# A minibinder for a ubiquinol-cytochrome c chaperone domain

The surface this binder covers is built mostly from helices, with aromatic and aliphatic side chains lying among acidic and basic ones. It belongs to a ubiquinol-cytochrome c chaperone domain-containing protein from Alphaproteobacteria. The binder, 63 residues long, meets it with two helices and in the starting model also touches the target's N-terminal segment. Every structure and binding outcome here is computed, and none has been measured.

Target sequence: MSLISRFINILRAPQRKQEGQPAERIYQSVLAASRQPELYIEFDVPDNLDSRFDMLCLHISLVMLRLRQLPDDIQKPLNQSLFDRFFADMDFTLREMGVGDLGVGKRVRKMSEAFMGRLTAYDVALAGDDKEALSLAVARNLRRAETSCAADQRMAAYMRNKHQQLACLSDASLQKGDVDFVAVLAVNGQAYG

Starting binder sequence: MEFKEFEDPKDLRKIFKLALKEIDDEFDEEDDDDDSDDERIKMIPQVAIQFYNLYWEIRKKKQ

Modelled complex:
Amino acid sequence: MSLISRFINILRAPQRKQEGQPAERIYQSVLAASRQPELYIEFDVPDNLDSRFDMLCLHISLVMLRLRQLPDDIQKPLNQSLFDRFFADMDFTLREMGVGDLGVGKRVRKMSEAFMGRLTAYDVALAGDDKEALSLAVARNLRRAETSCAADQRMAAYMRNKHQQLACLSDASLQKGDVDFVAVLAVNGQAYG
Amino acid sequence: MEFKEFEDPKDLRKIFKLALKEIDDEFDEEDDDDDSDDERIKMIPQVAIQFYNLYWEIRKKKQ
């Protein structure tokens, strides 16, 4: 049949969800890191719902890029649990804001599209050594701007620091959900390395 | 059938958006009266993780 139908059939294959507690610990670490007031102040990010979502996407992306280094039979259940937790939080937040039951699904769909776009943009930008590419990805996906500025360069430096910090964590620590972003905060961001 | 058809991440994102829209179409007509939105919301992370897994397979081939 159509390519879309084949893709949807693949997407509907059963998935196992087995990594609830480690995923919860990871998600709480991501939340704590993404809520640091210093990130908003030092990087000129307004504190509103869109920016909170974008900041959360940034930190979840960093973690997922590390988790994919684990064997597939370990990383897939863990990433699934992390996604379930993240999307449940989006659902809860929208309902607390008064979004009706019939509208929440559409909004969560839009947010999931935005997240996957951000994840792939950060993946590509972090994989290379072009510092301007990451600053531009930050400008587009965190500040929703067309061109980068000095604040984006500082956030890019923060991201590379966390990327390196995550790379140094043992596989065992990750599988337990022991990811502590809050322990290392690069207030300036530019001299981290 | 391999994932060669998805060599450009932009194409894969378009398929992801269409897959999510297909879910909306599937549930809007029949389960409008009670938990249809809840079922749809539960499917979104399932679709997202499958997209991520396919995306990661493409990335591994380019690495």
């Amino acid at each position: 049949m159509s390519l879309i139908s084949r893709f949807i059939n693949i997407l509907r294959a059963p998935q196992r969800k087995q990594e609830g507690q480690p995923a919860e610990r990871i998600y709480q670490s991501v939340l704590a890191a993404s809520r640091q007031p210093e990130l908003y102040i030092e990087f000129d990010v307004p504190d509103n719902l869109d920016s909170r979502f974008d900041m959360l996407c940034l930190h979840i992306s960093l973690v997922m890029l590390r988790l994919r280094q684990l064997p597939d039979d370990i990383q897939k259940p863990l990433n699934q649990s992390l996604f379930d937790r993240f999307f449940a939080d989006m659902d809860f937040t929208l309902r607390e804001m008064g979004v009706g039951d019939l509208g929440v699904g559409k909004r969560v769909r839009k947010m999931s599209e935005a997240f996957m776009g951000r994840l792939t943009a950060y993946d590509v930008a972090l994989a290379g050594d072009d510092k301007e590419a990451l600053s531009l990805a930050v400008a587009r996906n965190l500040r929703r701007a067309e061109t980068s500025c000095a604040a984006d360069q500082r956030m890019a430096a923060y991201m590379r620091n966390k990327h390196q910090q995550l790379a140094c964590l043992s596989d065992a620590s990750l599988q337990k959900g022991d990811v502590d972003f809050v322990a290392v905060l690069a207030v300036n961001g530019q001299a981290y390395g | 059938m391999e994932f060669k058809e998805f060599e450009d991440p932009k194409d894969l994102r378009k398929i992801f958006k269409l897959a999510l829209k297909e879910i909306d179409d599937e549930f809007d007509e029949e389960d409008d009266d009670d938990d249809s939105d809840d079922e749809r919301i539960k499917m979104i992370p399932q679709v997202a993780i499958q997209f991520y897994n396919l995306y990661w397979e493409i990335r591994k081939k380019k690495q």

Each variant is compared with the parent, the best design up to that point. Substitutions always refer to the binder.

## The aromatic patch and its acidic edge

The first substitution is P45K, in helix 2, where the proline rests against target F83, D84 and F87. The computed result is much tighter binding. The lysine still packs on F87 and forms a salt bridge with D84. Its hydrocarbon stem and charged tip probably suit this boundary between aromatic and acidic surface, and removing a proline may also steady the helix. This variant becomes the parent.

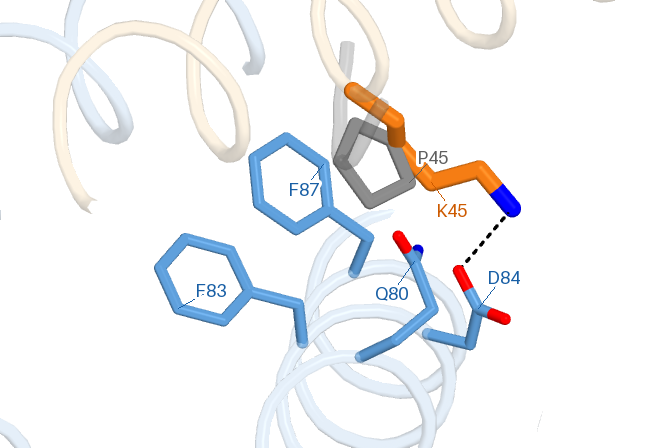
P45K beside target Q80, F83, D84 and F87, with the old side chain in gray, the new one in orange and target residues in blue. Each close-up shows one of several predicted models, with close polar atoms joined by dashes; the text follows the consensus of the predictions, so the two can differ.

## Along the target's N-terminal segment

One variant combines E5D, E26I and V47A. In the parent, binder E5 pairs with target R6, E26 grazes target I4, and V47 packs on target F7. The interaction is predicted to keep about the parent's strength. D5 preserves the salt bridge, I26 finds no stable partner, and A47 touches target L11. Similar contacts seem to replace one another, and the parent stays.

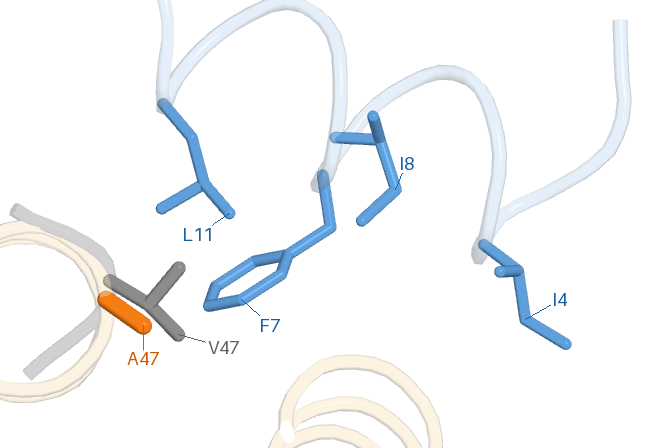
V47A with target I4, F7, I8 and L11.

## The inner face of helix 2

A48W and I49L alter neighbors that lie against target F87 and against target Q80 and F83, respectively. When modeled, the pair appears to impair binding. L49 keeps the same partners, while W48 reaches target M64, F83, S112, F115, M116 and L119 and hydrogen-bonds to the S112 backbone. More contact need not mean a better fit: the large ring may crowd the site, although its effect is not isolated. Neither substitution is kept.

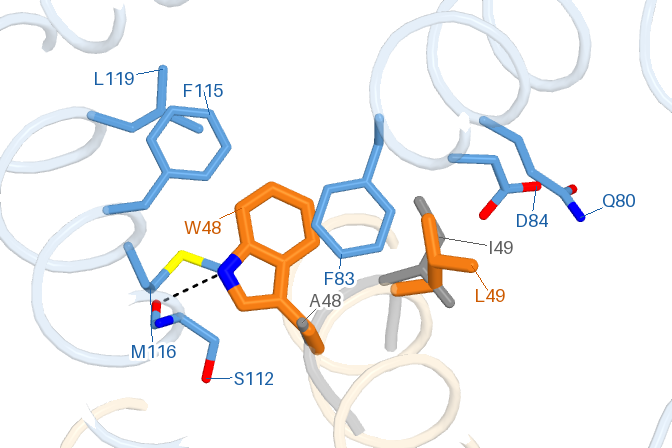
A48W and I49L with target Q80, F83, S112, F115, M116 and L119.

I49L also appears with E22Q and L54A. Binder E22 hydrogen-bonds to the backbone of target L3 and I4, and L54 packs on target F7, I10 and L11. Computed binding is essentially unaltered. Q22 and A54 hold no lasting contacts, and L49 packs only on F83. The lost contacts with the N-terminal segment apparently contribute little, and the parent is retained.

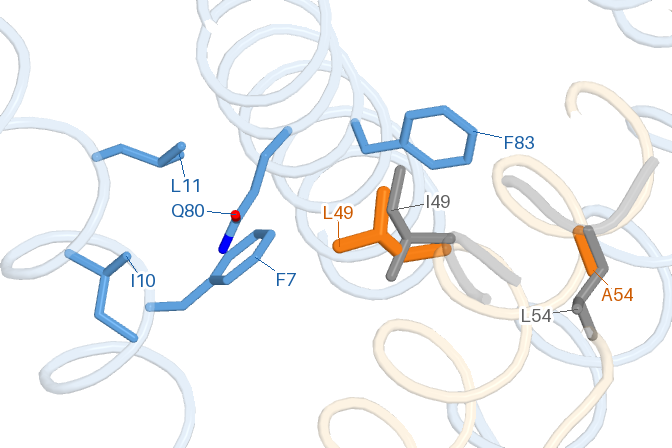
I49L and L54A with target F7, I10, L11, Q80 and F83.

## Contacts around target I10

F6L changes a residue in the binder's opening loop that packs on target I10. The predicted interaction stays about as strong as the parent's. The leucine makes no consistent contact, while binder F3 settles against target F7, suggesting that this loop can rearrange at little cost. F6L is not carried forward.

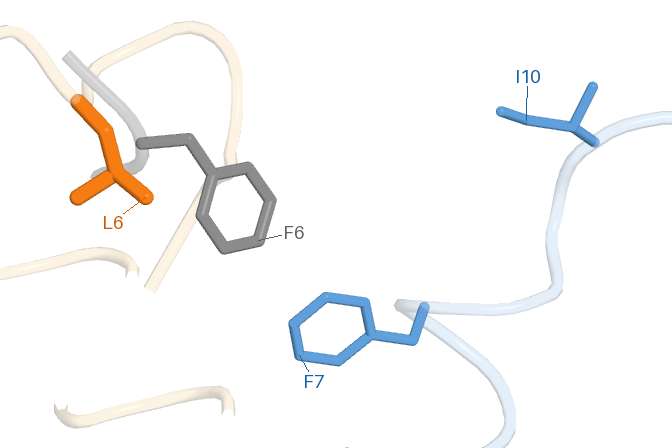
F6L near target F7 and I10.

L12V, D28Y and Q50W are introduced together. Binder L12 touches target F7, D28 forms a salt bridge with target K106, and Q50 lies against target F7, I10 and L11. In the model, the combination weakens binding. None of the new side chains engages the target steadily, and binder F51 loses its packing on target M116 and T120. That loss or the missing salt bridge could be responsible, and the parent stays.

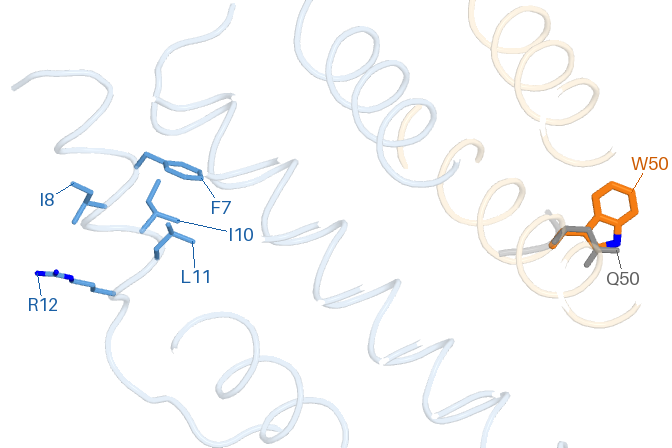
Q50W with target F7, I8, I10, L11 and R12.

## Around target G105, R109 and E113

L20Y replaces a helix 1 leucine packed on target R109 and E113, and D37I replaces a helix 2 aspartate hydrogen-bonded to the backbone of target G105. The prediction is far poorer, with no reliable bound arrangement, so new contacts cannot be assigned. Tyrosine may be too bulky for position 20, but either substitution could be the cause. Both are dropped.

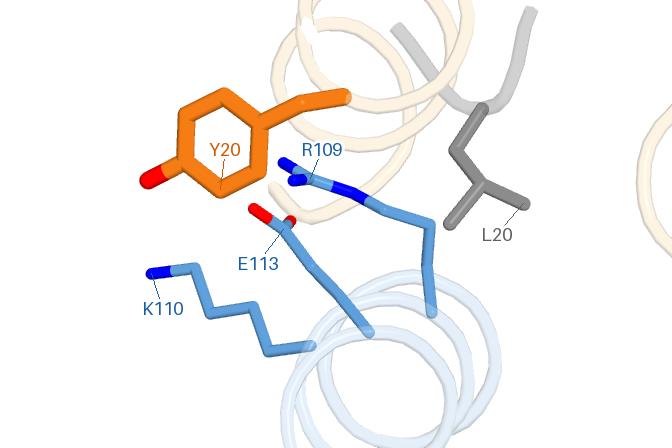
L20Y, with the variant laid onto the parent's pose, beside target R109, K110 and E113.

K17E is paired with I49T. Binder K17 lies against target E113, and I49 against target Q80 and F83. This interaction is predicted to lose strength against the parent. E17 still touches E113, now bringing two acids together, while T49 hydrogen-bonds to Q80 but leaves F83. Charge repulsion and lost hydrophobic packing are both plausible costs, and the parent is unchanged.

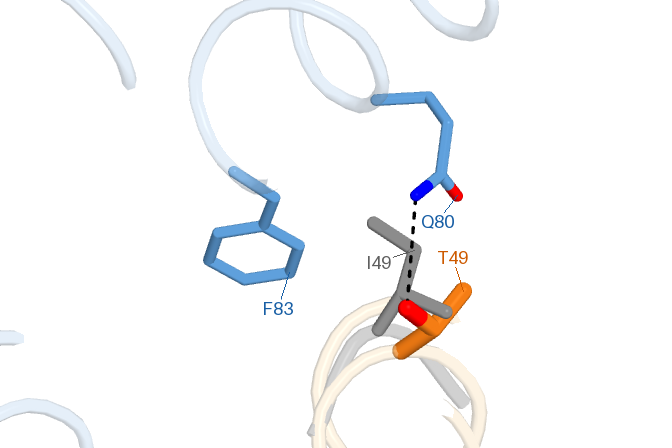
I49T beside target Q80 and F83.

## The polar rim of the interface

A19K and Y55F change an alanine touching target L3 and a tyrosine that packs on target T120 and D123, hydrogen-bonding to the latter. The modeled effect is to impair binding. K19 has no steady partner, and F55 keeps the packing but lacks the hydroxyl for the hydrogen bond. That bond may matter, though A19K could also contribute. The variant is set aside.

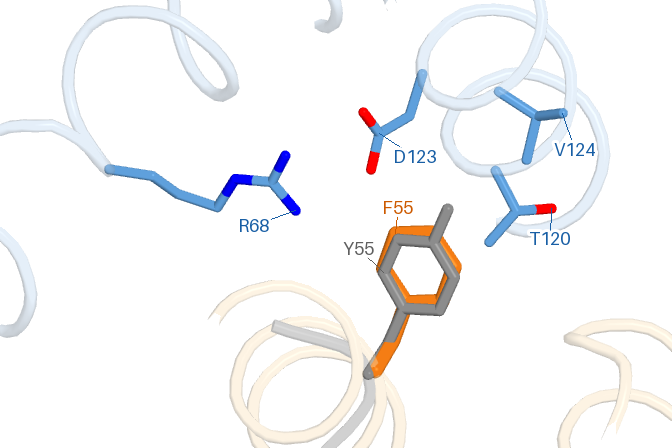
Y55F with target R68, T120, D123 and V124.

D24Q and K45R alter two salt-bridging residues: binder D24 pairs with target R109, and K45 with target D84. The calculation rates this variant far below the parent and cannot place it on the target with confidence. Glutamine removes a negative charge, while arginine keeps a positive one in a different shape. Their effects cannot be separated, and neither is kept.

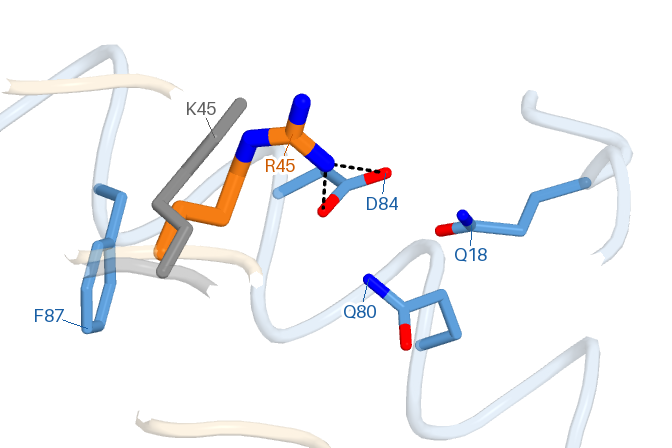
K45R with target Q18, Q80, D84 and F87.

D24E, made alone, lengthens the acid facing target R109 by one methylene group. The interaction is predicted to lose a great deal of strength. Yet E24 keeps the salt bridge and adds packing on target K106, while binder L20 loses touch with target E113. These contacts do not readily explain so large an effect. Since both replacements for D24 are longer than aspartate, a short reach may be needed to seat helix 1. The parent keeps D24.

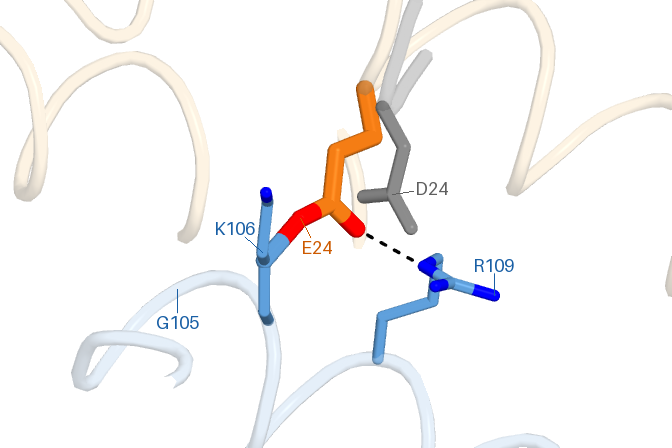
D24E with target G105, K106 and R109.

## Across the two helices

R13W, D38K and I49L come together. Binder R13 rests on target G117, D38 pairs with target R95 but lies near the like-charged target D91, and I49 packs on target Q80 and F83. The combination appears to enhance binding in the model. W13 spreads over target E113, M116 and G117, L49 adds target N79, and K38 has no regular partner, giving up both the attraction and the repulsion. A flat ring plausibly suits the surface left open by a glycine, but no single substitution can take the credit. All three enter the new parent.

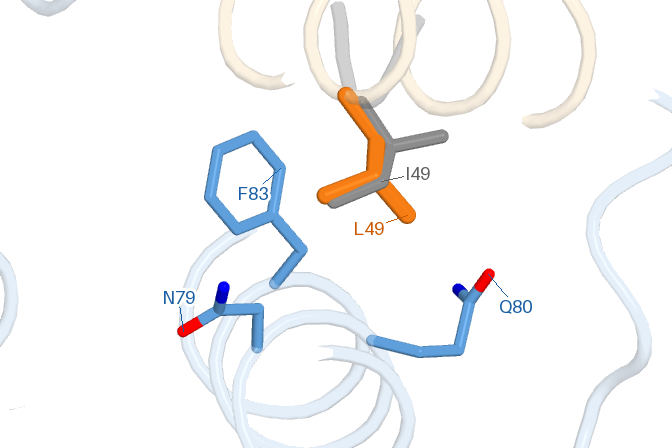
I49L with target N79, Q80 and F83.

K42L changes a helix 2 residue that has no steady contact with the target. Computed binding is about the same. The leucine also stays out of contact, so its hydrophobic surface presumably has nothing to cover. The parent keeps K42.

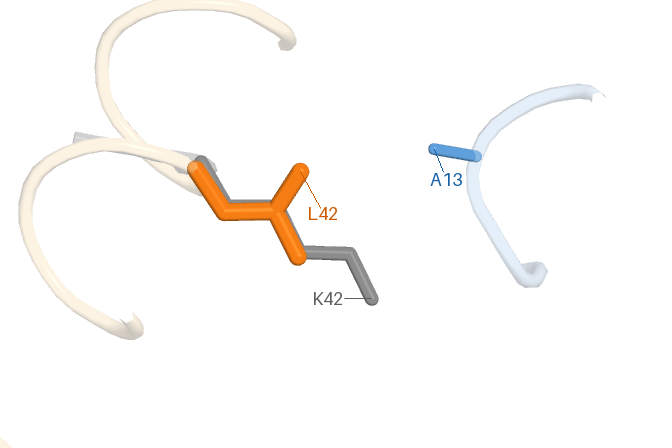
K42L with target A13.

K21N and D37V replace a lysine with no stable target partner and an aspartate that only brushes target R95, V104 and G105. The interaction is predicted to gain strength over the parent. N21 hydrogen-bonds to target R109, and V37 packs on target D101 and V104. Elsewhere, binder K17 gains a salt bridge with target E113, and binder I44 packs on target V108. A neutral hydrogen-bond acceptor beside an arginine and a small hydrophobic group beside a valine may both help. The similar D37I was tested only with L20Y, so it offers no clean comparison. This variant becomes the parent.

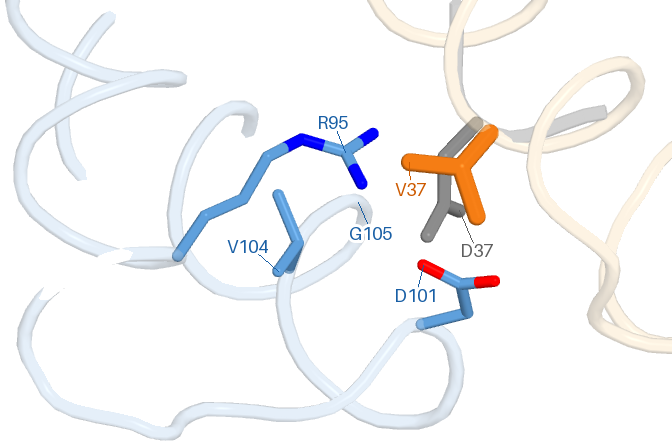
D37V with target R95, D101, V104 and G105.

## From one end of helix 2 to the other

D34S, V47T and A48W are made on this parent. Binder D34 pairs with target R95 while lying close to target D101, V47 has no persistent contact, and A48 lightly touches target F83, F87 and M116. Modeling indicates that binding is greatly impaired. S34 loses the salt bridge, T47 remains unengaged, and W48 meets the same residues as in the earlier A48W variant. Binder F51 loses target M116 and T120. Both W48 variants fare worse, which is consistent with crowding, though the lost salt bridge may add to the cost. The parent stays.

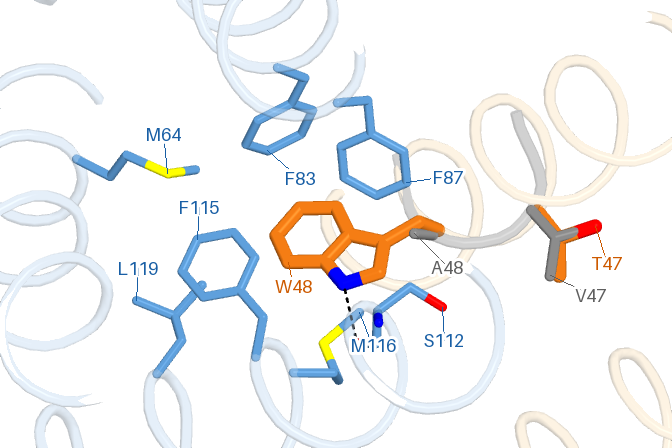
A48W and V47T with target M64, F83, F87, S112, F115, M116 and L119.

A19I and W56L change an alanine that now has no steady target contact and a tryptophan that packs on target R68 and hydrogen-bonds to its backbone. Much weaker binding is computed. I19 packs on target I4 and F7, and L56 still touches R68 but cannot make the hydrogen bond. Losing the indole's broad face and NH group is a likely cause, although A19I is not tested separately. Neither is kept.

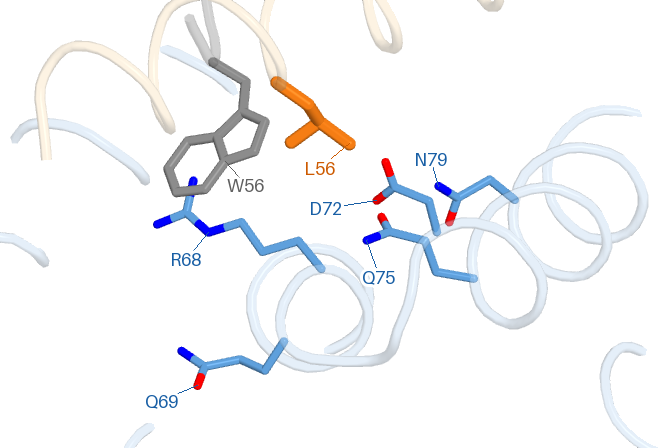
W56L with target R68, Q69, D72, Q75 and N79.

## What the target wants from a binder

The best design carries R13W, K21N, D37V, D38K, P45K and I49L. It is predicted to bind far better than the starting design, with a confidently modeled interface.

Final binder sequence: MEFKEFEDPKDLWKIFKLALNEIDDEFDEEDDDDDSVKERIKMIKQVALQFYNLYWEIRKKKQ

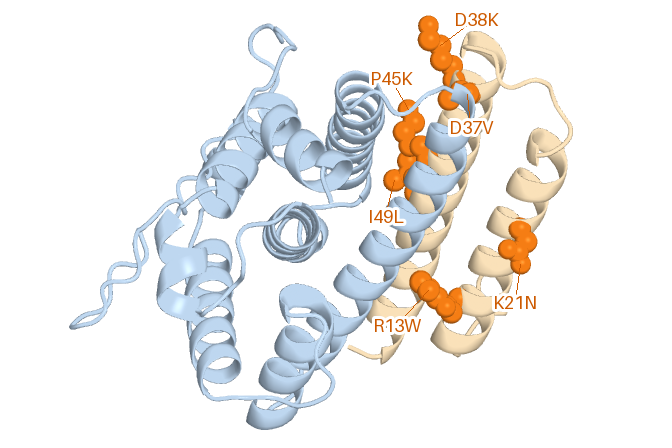
The final complex, with the target in pale blue, the binder in pale orange and the side chains that differ from the start as orange spheres.

The predictions favor a binder that concentrates on the target's helical face. Several contacts with the N-terminal segment can be lost at little computed cost, and the final design keeps none steadily. The clearest preferences, each from a single substitution, are lysine over proline at binder position 45, beside target D84 and F87, and aspartate over glutamate at 24, facing target R109.

Evidence from combined substitutions is less direct. On helix 1 it favors a broad aromatic ring at 13 over target G117, lysine at 17 beside target E113, leucine at 20, and asparagine at 21 for target R109. On helix 2 it favors valine at 37 against target V104, a small residue at 48, and an aliphatic one at 49 against target F83. Y55 and W56 combine packing with hydrogen bonds to target D123 and the target R68 backbone, and the acids at 28 and 34 pair with target K106 and R95. Binder F16, I41, I44, F51 and Y52 supply further packing, and R59 and K60 pair with target D123 and D72, though none of these is varied.

The predictions argue against a longer side chain at 24 and, more tentatively, against tryptophan at 48, an acid at 17, or removing the hydrogen-bonding groups at 55 and 56. They favor side chains whose length and polarity match the local surface over those that simply touch more of it.